Nanobody replacements against a bacterial DUF551 protein

The target is a bacterial DUF551 domain-containing protein, or possibly one domain of it.

Target sequence: MEWIKCISGQMPEDDERYKGKKVINVIATTNKGVVTKVQRIFNDYANIWYWGRICGGMRAWMPLPEPYKEKH

Starting binder, a 116-residue nanobody: EVQLVESGGGQVETGGSLRLSCQASGSISSFKFVAWFRQRPGKEREFVATIKMSDGSITYGSSVKGRFTISRDNAKSTVYLQMNSLKPEDTAVYYCYADNNFISSWGQGTQVTVSS

Structure prediction before any mutation:
Amino acid sequence: MEWIKCISGQMPEDDERYKGKKVINVIATTNKGVVTKVQRIFNDYANIWYWGRICGGMRAWMPLPEPYKEKH
Amino acid sequence: EVQLVESGGGQVETGGSLRLSCQASGSISSFKFVAWFRQRPGKEREFVATIKMSDGSITYGSSVKGRFTISRDNAKSTVYLQMNSLKPEDTAVYYCYADNNFISSWGQGTQVTVSS
Repeated sequence: MEWIKCISGQMPEDDERYKGKKVINVIATTNKGVVTKVQRIFNDYANIWYWGRICGGMRAWMPLPEPYKEKH
Repeated sequence: EVQLVESGGGQVETGGSLRLSCQASGSISSFKFVAWFRQRPGKEREFVATIKMSDGSITYGSSVKGRFTISRDNAKSTVYLQMNSLKPEDTAVYYCYADNNFISSWGQGTQVTVSS
């Protein structure tokens, strides 16, 4: 898994794996270096995307891993 | 990193007015937009108003349209929310948010309480 920088054209909403989604769950690194799960959220009415976590901003993001599953 | 500081909250009677300010530590003209959200007691944050910096276009949430006015002063790096005809339902913590994909920031919030 590689970090994707938060820049225009590379945001979660620009990624084909999330086409049609209005709430995108990702792992992100904040401007202070904290790694956290966070939502990238679309508001239909205002036509804006925003980060759902109250913080100073995000430097990079990556997709969530698949959940751990026990073998049967 | 840009810091946002909200101010102007307080207690006011129904029908009253308040003016909120969101002051940025850097230029707000570099953002795609600045928005106000609010969180009412026991509710999720909800959209209130936004101003897009490229063309100045403004969108209001349906519950506040006609009563609230968003504006900006680029020289002071400040976005305002003028709130008129306040109702008890407007009681919430008000947050400002700014975003240009590279830099995004939430303020700490300012409490608005509207008594009946």

The site on the target spans strands and loops from Arg40 to Met58, along with loop residues Cys6, Ile7, Ser8, Met11 and Asn31. Numbering is sequential along each chain and follows no antibody scheme. Every structure and outcome here is computed, and none is measured.

1. Judge the p.Ser105Trp variant, which replaces a binder CDR3 serine that grazes target Cys55 and Gly56: does predicted binding drop? Yes, it drops, so the starting design remains the running best. The tryptophan lies against target Gly56, but contacts shift elsewhere, and binder Arg45 and Tyr95 both lose target Ile54. The large ring probably unsettles the neighboring interface.

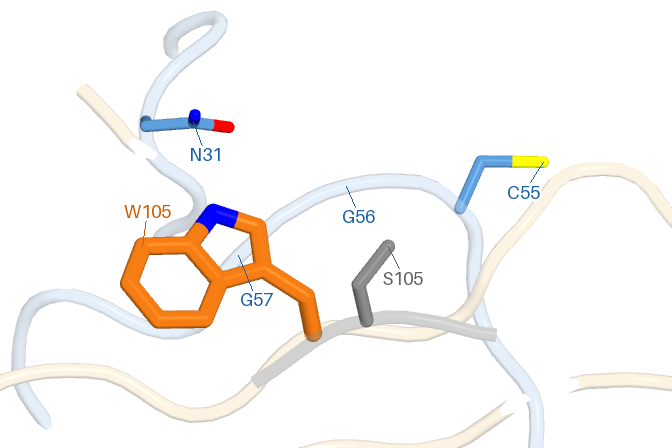
The p.Ser105Trp replacement, old side chain gray and new one orange, with target Asn31, Cys55, Gly56 and Gly57 in blue. The close-ups each come from a single predicted structure, whose polar contacts are dashed; a bond that most other predictions lack is treated as absent in the text.

2. After p.Asp99Phe, which removes a CDR3 salt bridge to target Arg40, is the binder expected to bind more or less avidly? Far less avidly, it seems, and Asp99 stays. No reliable pose emerges, so the new contacts are unknown. A bulky, uncharged ring may be a poor fit beside the target's arginine.

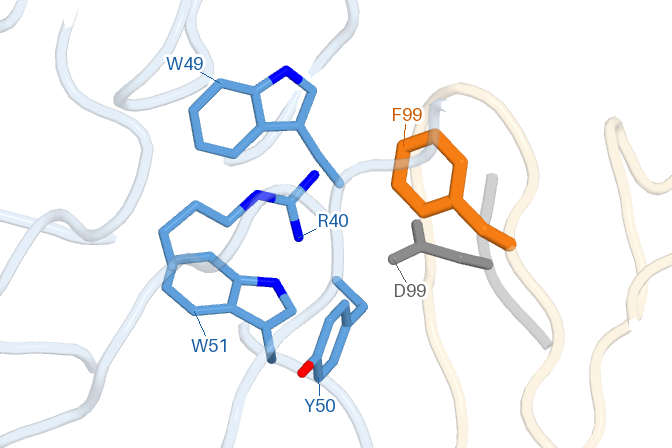
The p.Asp99Phe replacement with target Arg40, Trp49, Tyr50 and Trp51.

3. What does p.Asn100Thr, at a CDR3 position with no lasting target contact, do to predicted affinity? It raises it, and this variant becomes the running best. The threonine makes no lasting contact either, while binder Asn101 loses its hold on target Met11 and Arg40. The contacts do not explain the gain.

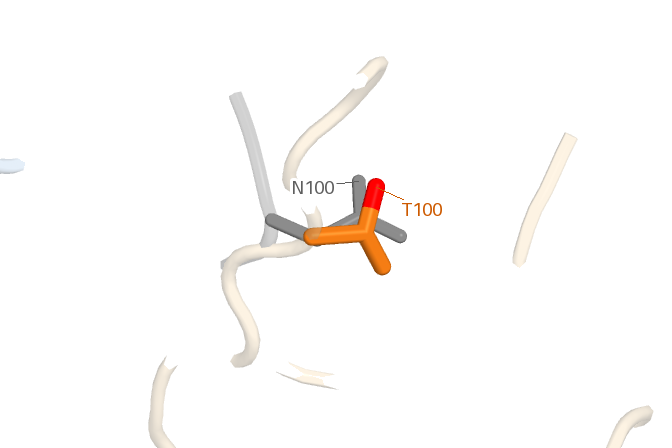
The p.Asn100Thr replacement, with no target residue near enough to draw.

4. Consider p.Tyr97His/p.Phe102Lys in CDR3, where binder Tyr97 rests on target Tyr50 and hydrogen-bonds to the target's Trp51 backbone, and binder Phe102 covers target Ile7. Does it raise, lower, or preserve predicted binding? It lowers it sharply, and neither replacement is kept. The complex cannot be modelled with confidence. Losing aromatic packing is a plausible cause, but the two effects cannot be separated.

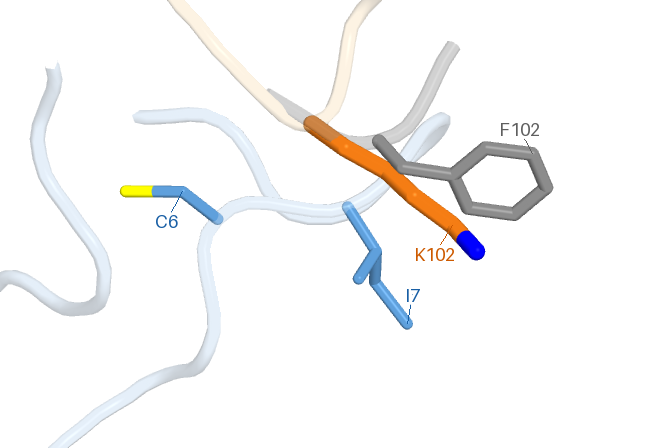
The p.Phe102Lys replacement with target Cys6 and Ile7.

5. Binder Thr59 in CDR2 sits against target Tyr45 and Ala46, and binder Ser105 now hydrogen-bonds to the backbone of target Gly56. True or false: p.Thr59Leu/p.Ser105Tyr strengthens modelled binding? False; it gets much weaker, and the pair is discarded. The leucine retains only target Ala46, and the tyrosine merely brushes target Asn31, Gly56 and Gly57. Poorer packing at 59, bulk at 105, or both may be responsible.

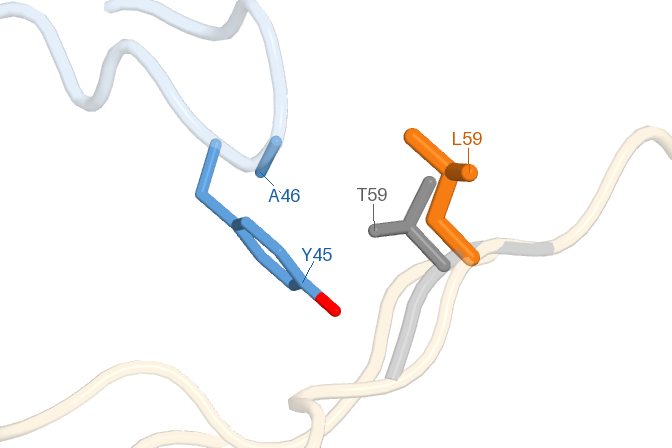
The p.Thr59Leu replacement with target Tyr45 and Ala46.

6. Judge p.Ala35Ile/p.Ile103Tyr, replacing a CDR1 alanine that just reaches target Ile48 and a CDR3 isoleucine with no stable contact: does predicted binding drop? Yes, steeply, and the running best stands. Binder Ile35 presses on target Ile48, and the tyrosine skims target Asn31 and Met58. However, backbone hydrogen bonds from binder Tyr60 to target Tyr45 and from binder Trp106 to target Cys55 disappear, suggesting that the added bulk shifts the binder.

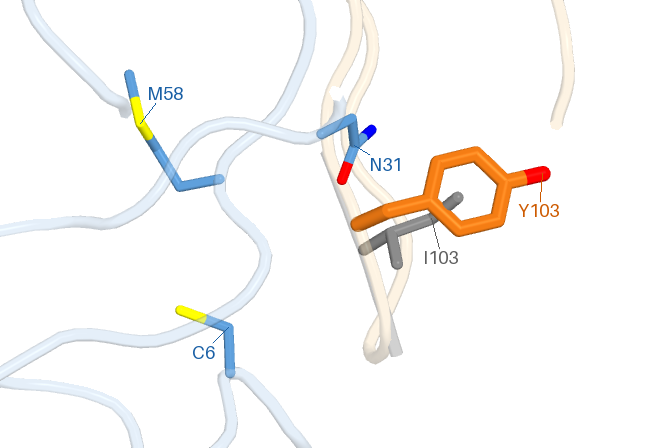
The p.Ile103Tyr replacement with target Cys6, Asn31 and Met58.

7. After p.Phe33Leu, which replaces the CDR1 ring resting on target Ile48, does the binder bind more or less avidly? Much less avidly, by prediction, so Phe33 is retained. There is no dependable pose to inspect. Leucine is also hydrophobic, so the ring's reach or flat face may be what suits the target's isoleucine.

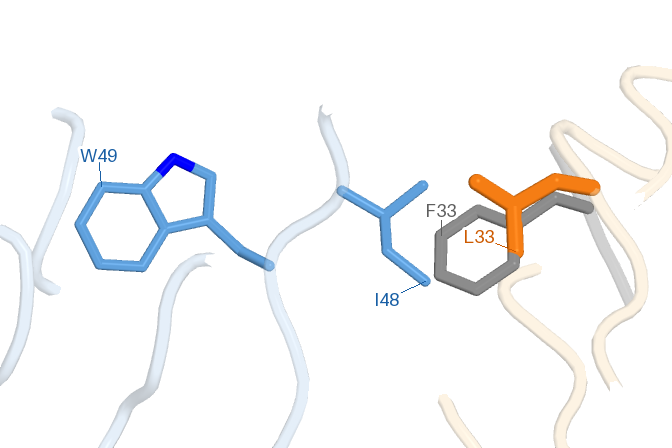
The p.Phe33Leu replacement with target Ile48 and Trp49.

8. Binder Phe33 meets target Ile48, while binder Ser104 in CDR3 lightly touches target Trp51 and Gly56 through Met58. What does p.Phe33Trp/p.Ser104Gly do to computed affinity? It reduces it, and both are set aside. The tryptophan spans target Ile48 and Tyr50, the glycine makes only faint contact, and binder Phe102 gains contacts. Yet binder Asn101 stops packing against target Ser8, and binder Trp106 loses its bond to target Cys55. Either crowding or a looser loop could be the cause.

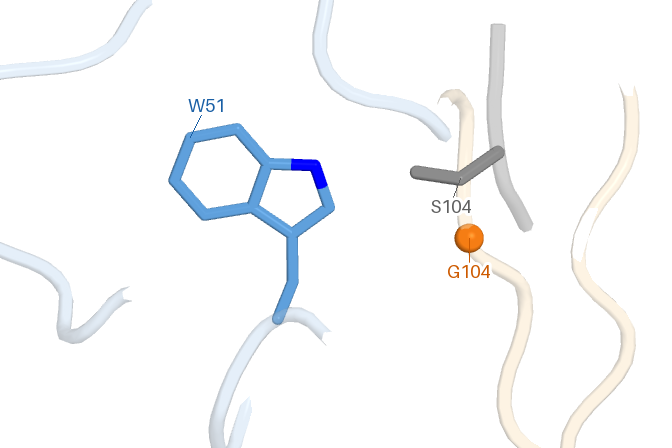
The p.Ser104Gly replacement with target Trp51.

9. Consider p.Tyr97Leu, at the binder tyrosine that contacts target Tyr50 and bonds to the target's Trp51 backbone. Does it raise, lower, or preserve predicted binding? It lowers it greatly, so Tyr97 stays. Leucine still meets target Tyr50, but the hydrogen bond is gone, as is the one between binder Trp106 and target Cys55. Hydrophobic contact alone seems insufficient where tyrosine supplies both a ring and a hydroxyl.

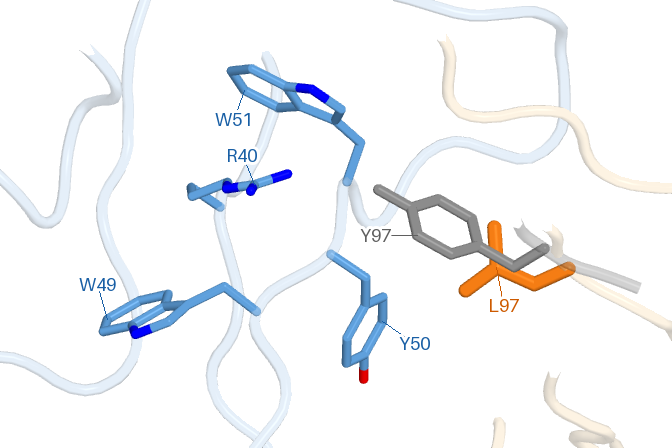
The p.Tyr97Leu replacement with target Arg40, Trp49, Tyr50 and Trp51.

10. True or false: p.Lys52Arg, replacing a CDR2 lysine hydrogen-bonded to the backbone of target Ala46, strengthens predicted binding? False; it is essentially unchanged, and the running best keeps its lysine. Arginine loses the bond and only grazes target Asn47 and Ile48, which suggests that this bond contributes little.

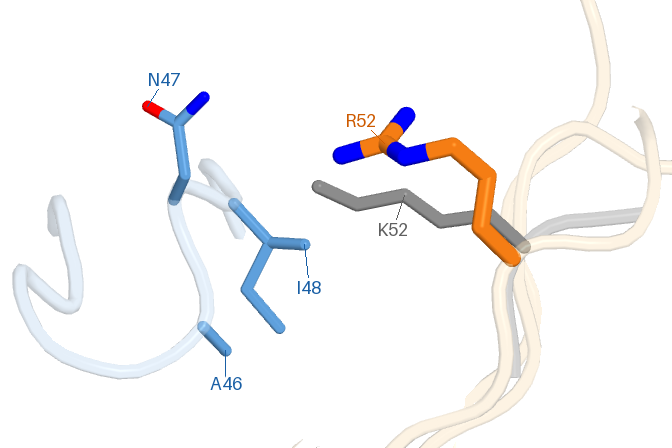
The p.Lys52Arg replacement with target Ala46, Asn47 and Ile48.

11. Judge the p.Phe102Gly variant, which removes the CDR3 ring lying on target Ile7: does modelled binding drop? No, it climbs, and Gly102 joins Thr100 in the running best. The glycine only skims target Cys6, Ile7, Ser8 and Met11. Less bulk or more backbone freedom may let CDR3 settle beside this target loop.

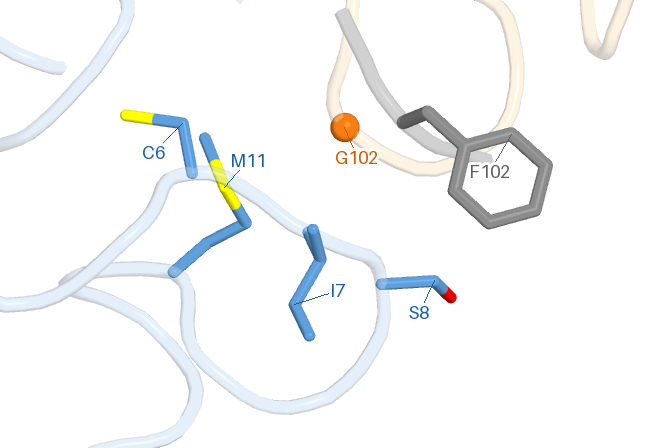
The p.Phe102Gly replacement with target Cys6, Ile7, Ser8 and Met11.

12. Binder Gly102 skims that target loop, and binder Ser104 brushes target Trp51, Gly56 and Gly57. After p.Gly102Tyr/p.Ser104Gly, is binding predicted to be more or less avid? Less avid, it seems, and neither is carried forward. The tyrosine packs against target Ile7, Ser8 and Met11, and its backbone bonds to target Trp51. Despite further gains elsewhere, binder Arg45, Phe47 and Tyr95 lose contacts with target Gly52, Tyr45 and Ile54, respectively. The pair may trade framework fit for loop contact.

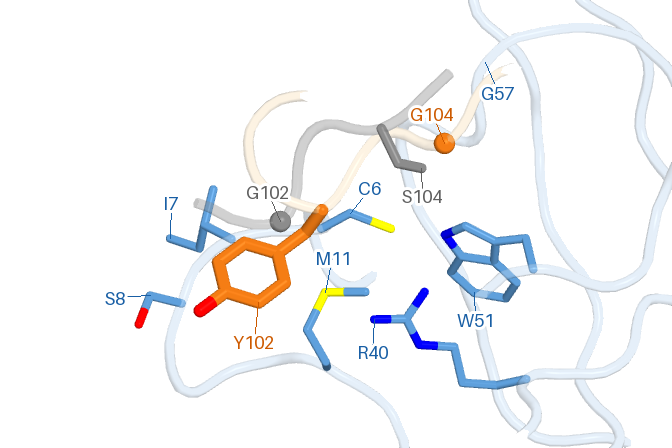
The p.Gly102Tyr/p.Ser104Gly replacements with target residues including Ile7, Ser8, Met11 and Trp51.

13. What does p.Ser105Gln, replacing the binder serine bonded to the backbone of target Gly56, do to expected affinity? It reduces it, so the serine remains. Glutamine lies against that glycine without the bond, and binder Lys52 loses its bond to target Ala46. As with tryptophan, size is the likely problem, even though this side chain is polar.

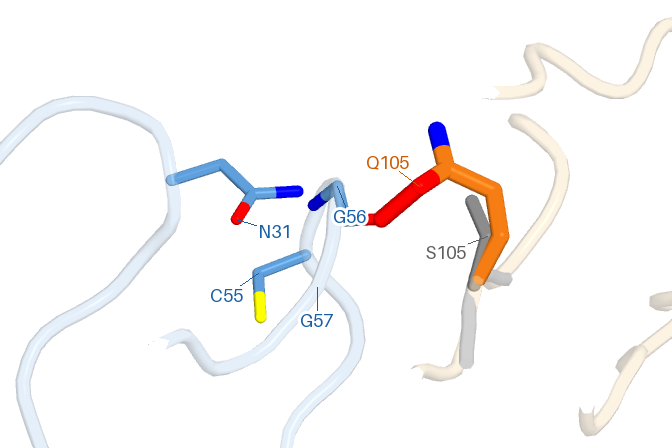
The p.Ser105Gln replacement with target Asn31, Cys55, Gly56 and Gly57.

14. Consider p.Ser54Ala/p.Asn101Gly, replacing a CDR2 serine with no persistent contact and a CDR3 asparagine bonded backbone to backbone with target Ser8. Does it raise, lower, or preserve predicted binding? It raises it, and both enter the running best. The alanine gains no contact, and the glycine keeps the bond, which needs no side chain. Glycine might ease strain in the loop, but the contacts show no cause, and neither replacement is tested alone.

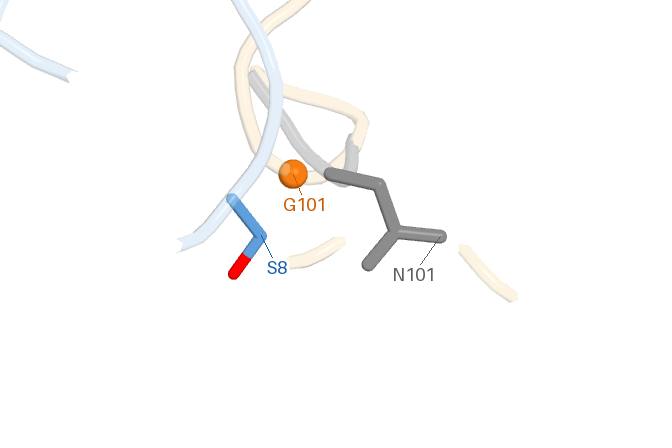
The p.Asn101Gly replacement with target Ser8.

15. Binder Ile58 in CDR2 has no stable contact, and binder Asp99 now only grazes target Arg40 and Trp49. True or false: p.Ile58Thr/p.Asp99Glu strengthens computed binding? False; it stays about level, and the pair is not adopted. The threonine adds no contact, while the longer glutamate forms a salt bridge with target Arg40. The cost of ordering and desolvating that side chain may offset the attraction.

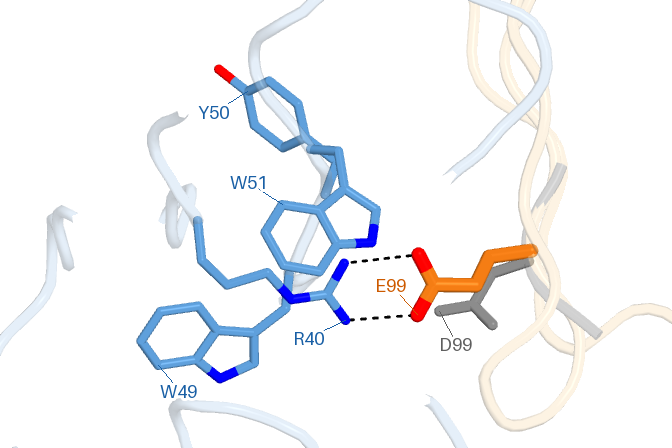
The p.Asp99Glu replacement with target Arg40, Trp49, Tyr50 and Trp51.

16. Judge p.Asp55Ser, at a CDR2 position without a regular partner on the target: does predicted binding drop? No, it holds steady, and the running best is unchanged. Serine finds no partner either, so the charge here probably matters little.

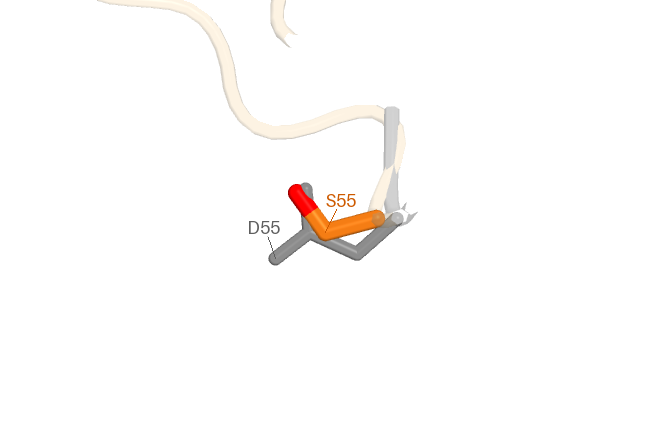
The p.Asp55Ser replacement, with no target residue close enough to show.

17. Binder Ser104 lightly touches target Trp51 and Gly56 through Met58, and binder Ser105 bonds to the target's Gly56 backbone. After p.Ser104Ile/p.Ser105Met, does the binder bind more or less avidly? Far less avidly, by prediction, and both serines stay. The isoleucine leans on target Trp51, but the methionine scarcely meets target Gly56 and Gly57, and binder Trp106 loses its bond to target Cys55. The larger side chains may hold the two backbones apart.

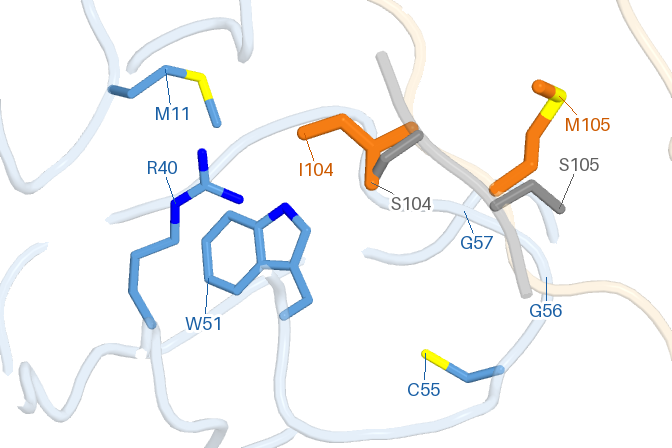
The p.Ser104Ile/p.Ser105Met replacements with target residues including Trp51, Cys55, Gly56 and Gly57.

18. What does p.Ser105Ala, at the same binder serine bonded to target Gly56, do to predicted affinity? It leaves it about the same, and the running best stands. Alanine rests against the glycine without the hydrogen bond, suggesting that small size matters more here than the hydroxyl.

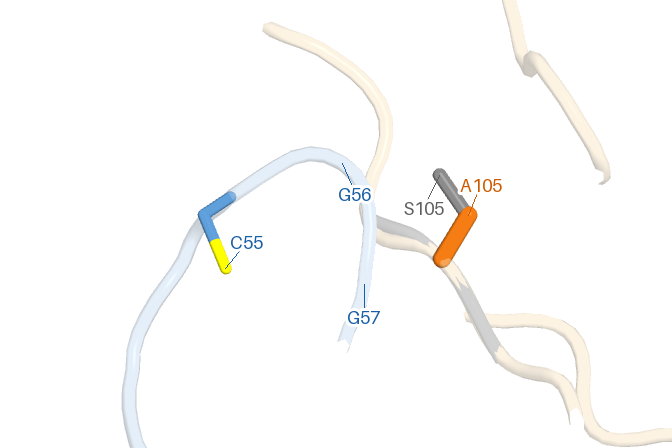
The p.Ser105Ala replacement with target Cys55, Gly56 and Gly57.

The best design overall is variant 14, which carries p.Ser54Ala/p.Asn100Thr/p.Asn101Gly/p.Phe102Gly. It is predicted to bind far better than the starting design, and its interface is modelled with confidence.

Final sequence: EVQLVESGGGQVETGGSLRLSCQASGSISSFKFVAWFRQRPGKEREFVATIKMADGSITYGSSVKGRFTISRDNAKSTVYLQMNSLKPEDTAVYYCYADTGGISSWGQGTQVTVSS

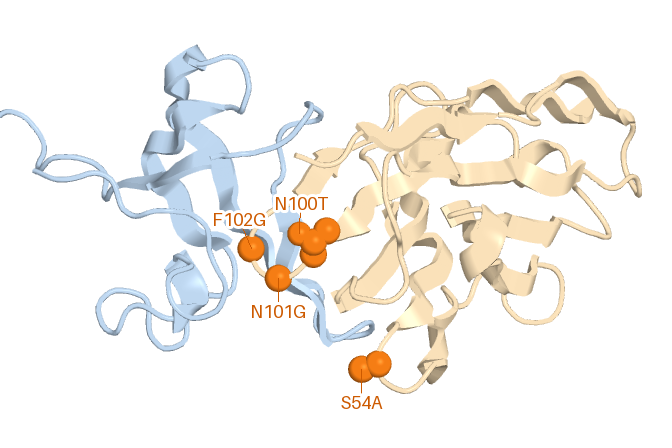
The whole final complex, target pale blue and binder pale orange, with side chains that differ from the start as orange spheres.

What does this target want from a binder? The predictions favor an aromatic core: binder Phe33 on target Ile48, and binder Phe37, Tyr97 and Trp106 around target Tyr50. The last two also hydrogen-bond to the target's backbone, and every variant seen to lose the bond from binder Trp106 to target Cys55 fares worse. Around this core, binder Arg45 and Tyr95 meet target Ile54, while binder Phe47 and Thr59 cover target Tyr45 and Ala46.

In the binder's CDR3, the predictions favor an acidic residue at 99, threonine at 100, glycine at 102, and serine or alanine at 105. Glycine at 101 is favored in combination with alanine at 54, and serine at 104 is the safest choice, though it is never replaced alone. They disfavor leucine at 33 or 97, phenylalanine at 99, and large side chains at 105. Extra packing tends not to pay when it costs established framework contacts.